The target was an AMP-binding enzyme C-terminal domain-containing protein from a Hydrogenedentes bacterium, possibly represented by a single domain: MSYKVIEETLLKHPDVVEVCAIAVPKPSKEREAKAFVVLREGRKATAEELKEFLCSQVNGLSEKVEVQVIDELPKSSTGAVLRRELVKLC

The starting binder was an antibody Fv: VH: EVHLVESGGGLVQPGRSLRLSCAASGFTFSKYYMHWVRQAPGKGLEWVSDIHTDGGYVGYADSVKGRFTVSRDNAKNSLYLQMNSLRGEDTAIYYCAKDISDEDKYLYPGMEVWGQGTTVTVSS VL: DIQMTQSPILLSASVGDRVTITCRASQSVKIFLNWYQQRTNGSPRLLIYAASNLQSGVPSRFSGSGSGTDFTLTINSLQPDDEADYYCQQTYSKGKWTFGAGTRLEIK

The two are predicted to dock like this:
Amino acid sequence: MSYKVIEETLLKHPDVVEVCAIAVPKPSKEREAKAFVVLREGRKATAEELKEFLCSQVNGLSEKVEVQVIDELPKSSTGAVLRRELVKLC
Amino acid sequence: EVHLVESGGGLVQPGRSLRLSCAASGFTFSKYYMHWVRQAPGKGLEWVSDIHTDGGYVGYADSVKGRFTVSRDNAKNSLYLQMNSLRGEDTAIYYCAKDISDEDKYLYPGMEVWGQGTTVTVSS
Amino acid sequence: DIQMTQSPILLSASVGDRVTITCRASQSVKIFLNWYQQRTNGSPRLLIYAASNLQSGVPSRFSGSGSGTDFTLTINSLQPDDEADYYCQQTYSKGKWTFGAGTRLEIK
């Protein structure tokens, strides 16, 4: 699973400003990764639309990737995304 | 092989300060969360503190918040615990522990490797 | 805070027995529960992480199960070296991880 490809692909969507993709704690055939997406102010893309966008850009990958829209990514004082807090939302 | 060695424990009077160190080797220290856990004589385990890989996020148990400060120096592969305003109830063996979680692979919290501990005794 | 209640506090069993230790959280911790072993005069050792994943180097006779609030550690075919204290730990709450009070396992 290429988390960088997931992130870079979703960042191409015009509504998306930040993405962080992580491995899920209990992976299955249908659920190996989760992408957390922050939208531009006032944008309304849904998780469903973003998953469809990912599917259109990368063949076969989107079936195993869950997408969640969130207001903000949790970050350290240095600006690093706190991935351990994101895993709790899986 | 992964190794953690705590030091700096000793006998101190209430109200005084002590600084614990943990020297790490055998893994890329800067990729992992680190923990302090303590165990009072004859008692169970009590989580004390954790620290993010770059030191930009820390957590504390309520019992030590405001008195203890966790820090790390990734260049020296070292974890520290500054303990101020020590009390009798701080008497314990203090363990340093490496989290399972690294930045990319394993995001499950858990204390994968533990040191041997260093003993702190706070007594008049 | 999330309270972790272990039972039994003391368990006595014979070599070869199957034993279970339970851990109950005061609210859901999903799968964020670990099990540790501590032998007399030893440092703690991780056995199980994320409720059911066996840590590398831990014998397969150890297993964990559960999610939400109710969790079980099972030891099949108890061995003499399994005499120890056992602790569960939730790792779900931000910055306030809690251990259970422990279960002492004695070998008859």

The site comprised helical target residues Y3, R83, R84, E85, V87, K88 and L89, strand residues I22 and A23, and loop residues P25, K26, S76, S77, T78, A80, L82 and C90. Numbering is sequential along each chain, with antibody residues marked VH or VL. All structures and binding outcomes were computed, and none was measured. The starting Fv, which could not be placed confidently on the target, served as the parent sequence until a mutant outperformed it.

## Mutant 1

VH L107N/Y108F in CDR-H3 was combined with VL K94L in CDR-L3. The old residues had no assignable contacts. The mutant was predicted to bind worse and was dropped. Its placement was also uncertain, leaving no structural explanation.

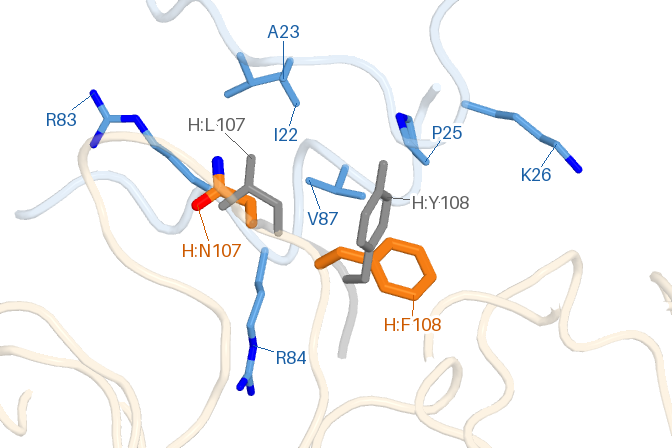
VH L107N/Y108F is shown with old side chains in gray, new ones in orange and target residues, including I22, P25, R83 and R84, in blue. Only one of the repeated predictions is pictured each time, with dashes for its possible hydrogen bonds; the text counts only contacts that most of the models share.

## Mutant 2

VH Y33F/P109L and VL Y92D altered CDR-H1, CDR-H3 and CDR-L3, again at positions with unknown contacts. Predicted affinity was lower, and the starting sequence stayed. No reliable binding mode emerged to show why.

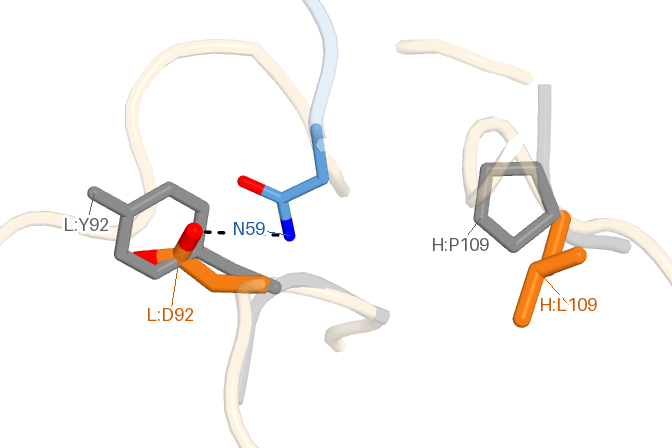
VH P109L and VL Y92D are shown with target N59, with the old binder superposed on the new pose.

## Mutant 3

VH D104E/Y108V lengthened an acid and removed an aromatic ring in CDR-H3, while VL T91A trimmed CDR-L3. None of the old residues had a defined partner. The modelled interface improved, and this became the parent sequence.

The Fv now adopted a definite pose. VH V108 grazed target P25, VL A91 grazed target K88, and VH E104 made no consistent contact. Such light contacts suggested that removing bulk let neighbouring residues settle, although no swap was tested alone.

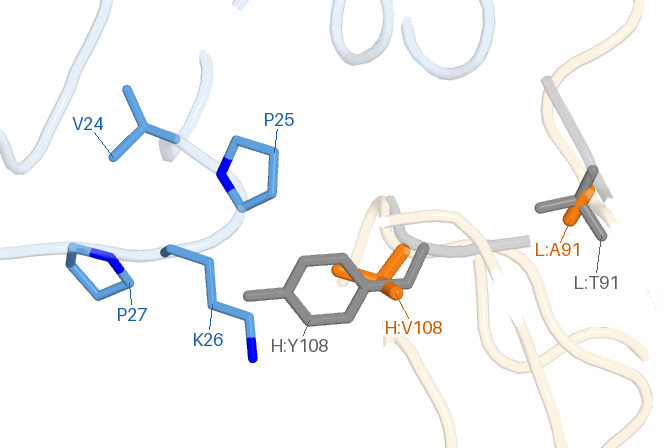
VH Y108V and VL T91A are shown with target V24, P25, K26 and P27.

## Mutant 4

The swaps were VH Y57L/V108F and VL K30M. VH Y57 in CDR-H2 had rested against target S76 and L82, VH V108 had brushed P25, and VL K30 in CDR-L1 had hydrogen-bonded to the K88 backbone. Predicted affinity was far lower. The pose became uncertain, perhaps because methionine could not replace the lysine's hydrogen bond, or because a ring at VH 108 crowded the site.

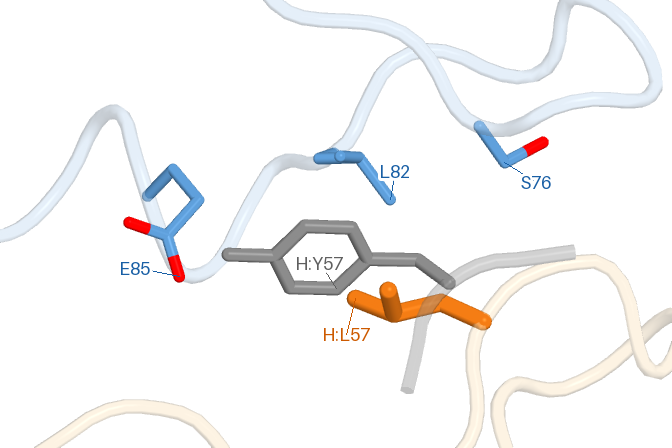
VH Y57L is shown with target S76, L82 and E85.

## Mutant 5

VH L107Y was paired with VL F32W/W97V. VH L107 had lain against target I22, R83 and V87, VL F32 against V87 and K88, and VL W97 against R84. The combination was predicted to impair binding severely. No new contacts could be trusted, but enlarging two fitted side chains while shrinking another plausibly spoiled the match in shape.

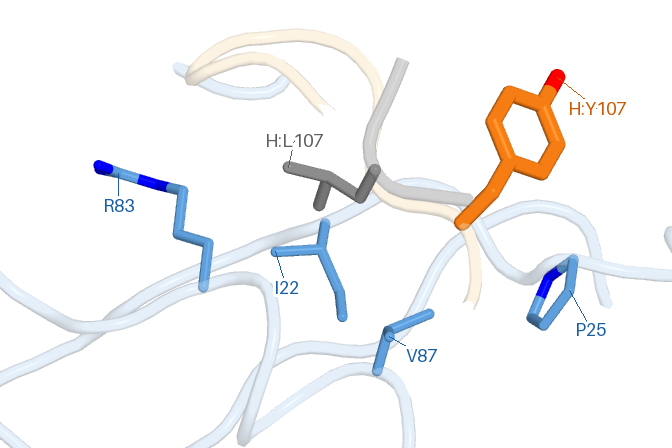
VH L107Y is shown with target I22, P25, R83 and V87.

## Mutant 6

VH H52V/S101W/E103V made three polar positions hydrophobic. VH H52 had contacted target L82, VH S101 had contacted R84, and the VH E103 backbone had hydrogen-bonded to R83. The modelled interface deteriorated sharply and lost its defined pose. Tryptophan may have been too large beside target R84, and valine too short to reach L82.

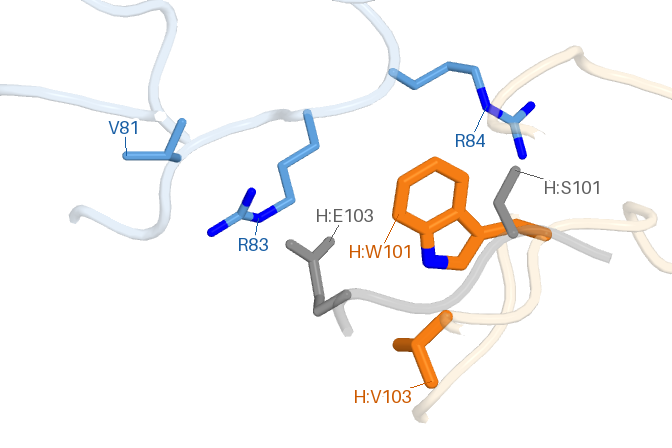
VH S101W/E103V is shown with target V81, R83 and R84.

## Mutant 7

This mutant carried VH D54E and VL I31L/Y92F. VH D54 had hydrogen-bonded to target S76 and T78, VL I31 had touched P25 and K26, and VL Y92 had held K88 through packing and a backbone hydrogen bond. Predicted affinity was essentially unchanged, and the parent sequence was kept.

VH E54 retained only the hydrogen bond to target T78, and VL L31 touched only K26. VL F92 preserved the interactions with target K88, which evidently did not need the tyrosine hydroxyl.

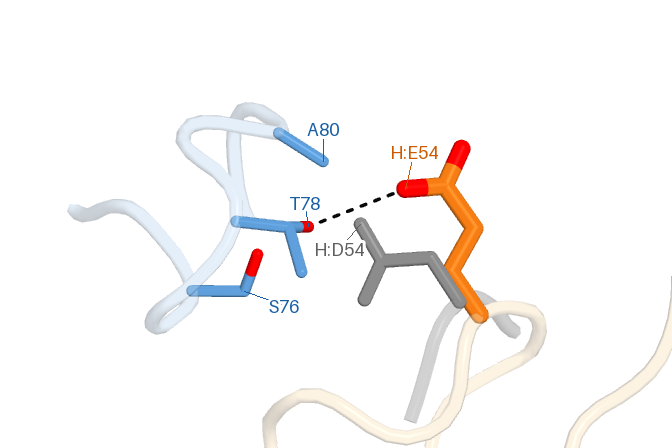
VH D54E is shown with target S76, T78 and A80.

## Mutant 8

VH Y57V and VL Y92T/W97Q replaced three aromatic residues. VH Y57 had covered target S76 and L82, while VL Y92 and W97 had met target K88 and R84, respectively. The mutant was predicted to bind worse. It could not be placed reliably, possibly because the smaller side chains offered less surface to the target's leucine and long basic residues.

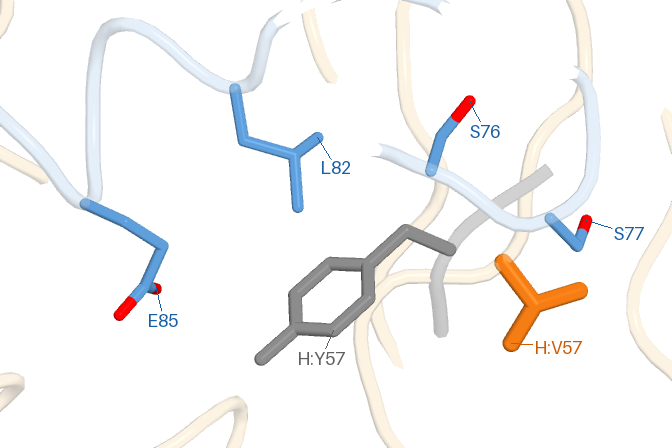
VH Y57V is shown with target S76, S77, L82 and E85.

## Mutant 9

VH D102E/Y106Q was combined with VL Y92F. Neither VH residue had touched the target consistently, whereas VL Y92 had engaged target K88. The swaps were predicted to improve binding, and all three entered the parent sequence.

VH E102 and Q106 still lacked stable partners, and VL F92 behaved like the tyrosine. Elsewhere, VH S101 lost its packing against target R84, and VH E103 lost its backbone bond to R83. The contacts therefore did not explain the gain.

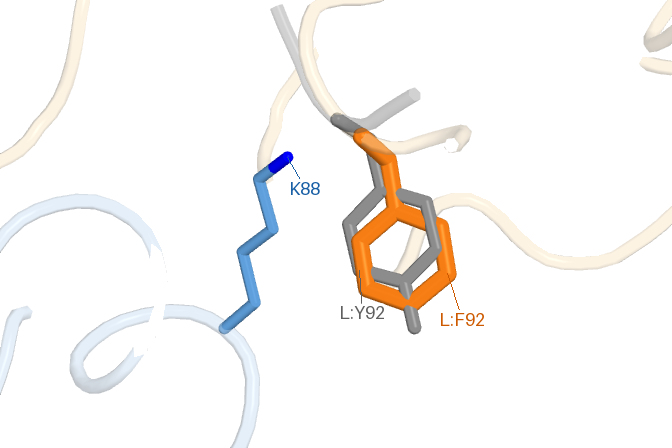
VL Y92F is shown with target K88.

## Mutant 10

VH Y33Q/D54M/D99W changed each heavy-chain CDR. VH Y33 had leaned on target R84, VH D99 had formed a salt bridge with that arginine, and VH D54 had hydrogen-bonded to target S76 and T78. Predicted affinity was much lower, with no dependable pose. Loss of the carboxylates was a likely contributor, since neither hydrophobic replacement could reproduce their polar pairing.

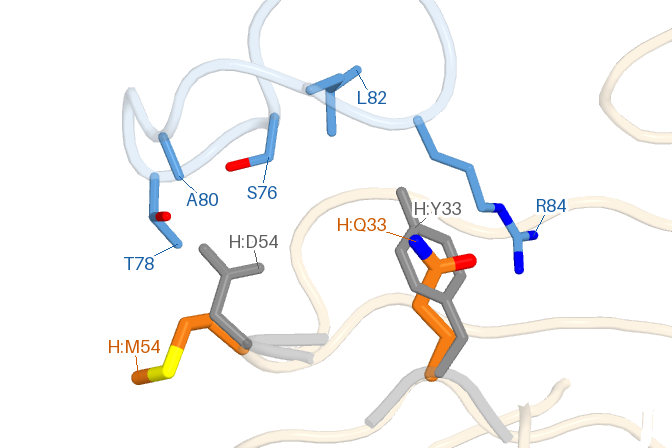
VH Y33Q/D54M is shown with target S76, T78, L82 and R84, with the mutant superposed on the parent's pose.

## Mutant 11

VH Y57W and VL I31Y/S93Y enlarged three side chains. VH Y57 had contacted target S76 and L82, VL I31 had contacted P25 and K26, and VL S93 had skimmed K88. The mutant was predicted to bind far worse.

A defined pose survived. VH W57 kept target L82 but lost S76, VL Y31 still met P25 and K26, and VL Y93 had no persistent partner. These modest changes did not fully account for so large a decline.

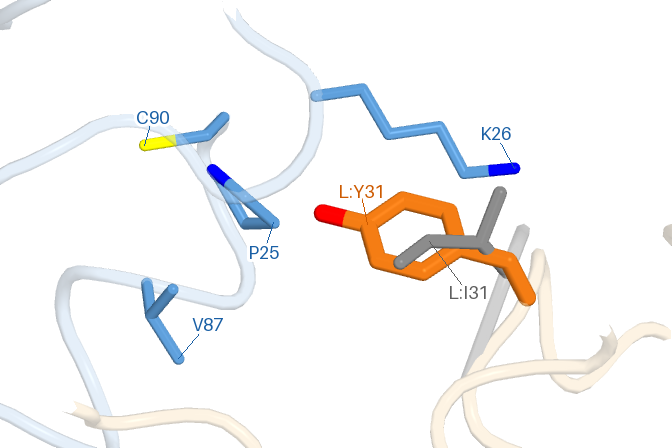
VL I31Y is shown with target P25, K26, V87 and C90.

## Mutant 12

The swaps were VH G56S/S101G and VL F32Y. VH G56 had hydrogen-bonded through its backbone to target S77, VH S101 had only just reached R84, and VL F32 had sat against V87 and K88. The modelled interface deteriorated greatly, and the placement became unreliable. The close approach to target S77 may have required glycine, or the added tyrosine hydroxyl may have fitted poorly beside target V87.

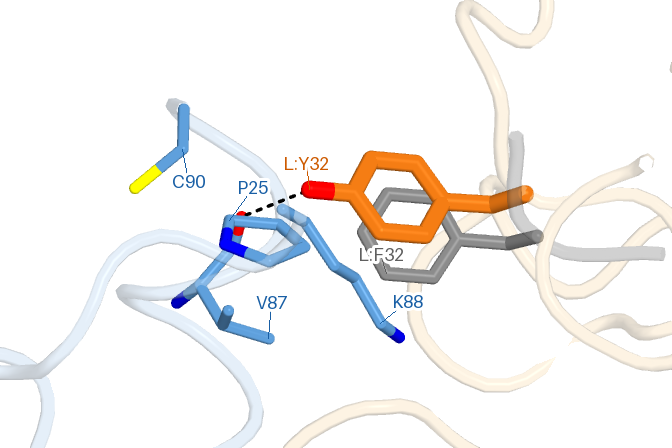
VL F32Y is shown with target P25, V87, K88 and C90.

## Mutant 13

VH S101P/E103T/P109Q lay entirely within CDR-H3. VH S101 and E103 had made glancing contact with target R84 and R83, respectively, and VH P109 had packed against R84. Predicted affinity was higher, and the mutant became the parent sequence.

The backbones of VH I100 and P101 now hydrogen-bonded to target R84, and that of VH T103 to R83. VH Q109 maintained the packing against target R84, while VH E102 gained contact with R84 and a salt bridge to R83. In exchange, target R84 lost its salt bridge with VH D50 and its contact with VL W97, and target K88 lost its bond to the VL F92 backbone. Relocating the proline may have turned the loop's carbonyls toward the arginines, but the swaps were not separated.

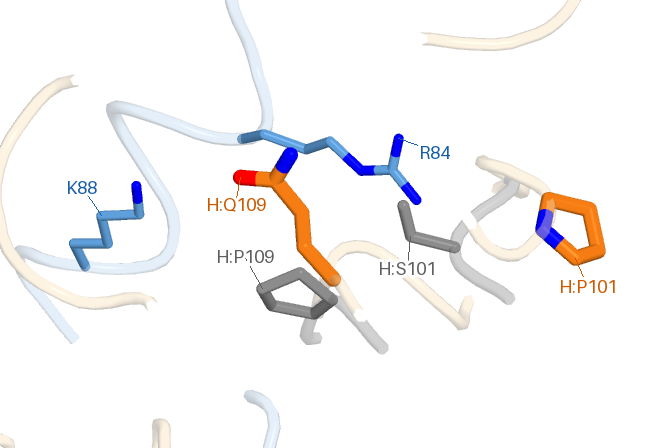
VH S101P/P109Q is shown with target R84 and K88.

## Mutant 14

This mutant carried VH Y57F/T103L/L107Y. In the parent sequence, VH Y57 touched target L82 and E85, and the VH T103 backbone bonded to R83. VH L107 lay against target I22, R83 and V87, with a backbone bond to R84. The swaps were predicted to impair binding greatly, and no clear pose remained. Mutant 5 shared VH L107Y and fared similarly, suggesting limited room for a ring there.

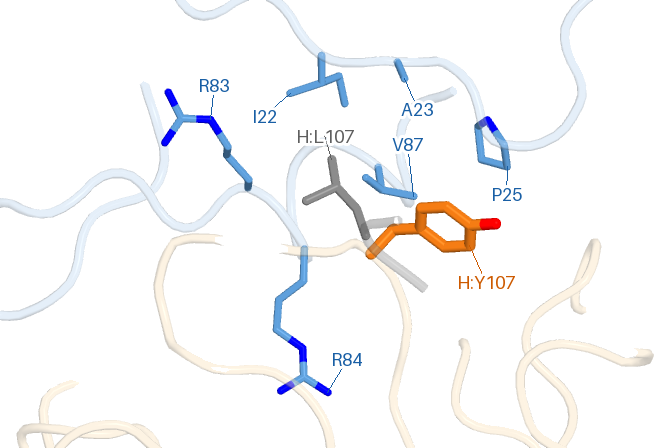
VH L107Y is shown with target residues including I22, R83, R84 and V87.

## Mutant 15

VH Y57N/T103I was combined with VL A91M. VH Y57 had covered target L82 and E85, VH T103 had bonded through its backbone to R83, and VL A91 had lightly touched K88. The mutant was predicted to bind much worse, and its contacts could not be assigned. Loss of the aromatic surface, a nonpolar residue at VH 103 or crowding at VL 91 could each have contributed.

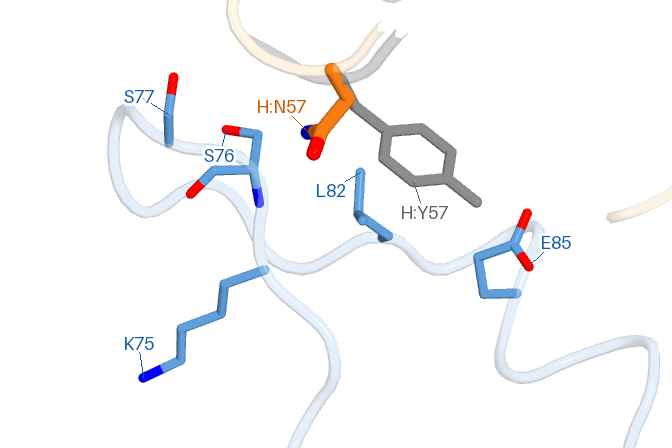
VH Y57N is shown with target S76, S77, L82 and E85, with the mutant superposed on the parent's pose.

## Final design and target preferences

Mutant 13 was the best design overall. It accumulated VH S101P/D102E/E103T/D104E/Y106Q/Y108V/P109Q and VL T91A/Y92F. It was predicted to bind far better than the starting Fv, although confidence in its interface was moderate.

Final sequence: VH: EVHLVESGGGLVQPGRSLRLSCAASGFTFSKYYMHWVRQAPGKGLEWVSDIHTDGGYVGYADSVKGRFTVSRDNAKNSLYLQMNSLRGEDTAIYYCAKDIPETEKQLVQGMEVWGQGTTVTVSS VL: DIQMTQSPILLSASVGDRVTITCRASQSVKIFLNWYQQRTNGSPRLLIYAASNLQSGVPSRFSGSGSGTDFTLTINSLQPDDEADYYCQQAFSKGKWTFGAGTRLEIK

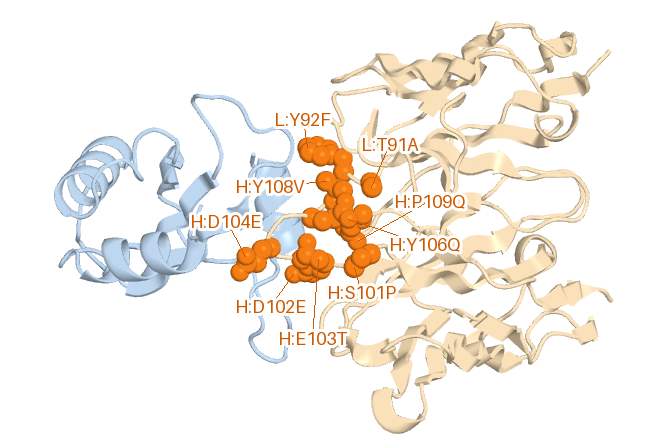
The final complex is shown with the target in pale blue, the binder in pale orange and side chains that differ from the start as orange spheres.

The predictions favored a binder that surrounded target R83 and R84 with acids and backbone hydrogen-bond acceptors. VH D99 paired with target R84 and VH E102 with R83. The backbones of VH I100, P101, L107 and V108 bonded to target R84, and that of VH T103 to R83, while VH Y33 and Q109 packed against R84.

At the target's S76 to T78 loop, the models favored a short acid at VH 54 and glycine at VH 56, with the rings of VH H52 and Y57 over nearby target L82. Moderately sized hydrophobic residues suited the remaining patches: VH L107 at target I22 and V87, VL I31 at P25 and K26, and VL F32 and F92 around target K88. VL K30 and S52 added hydrogen bonds to the target's K88 backbone and K26, respectively.

The predictions disfavored removing the VH 54 and 99 acids, replacing VH Y57, placing aromatics at VH 107 or 108, and enlarging VL F32 or A91. Because every mutant combined several swaps, these positional preferences remained inferences. Overall, the models favored acidic and backbone partners for the arginines, bordered by close hydrophobic packing without added bulk.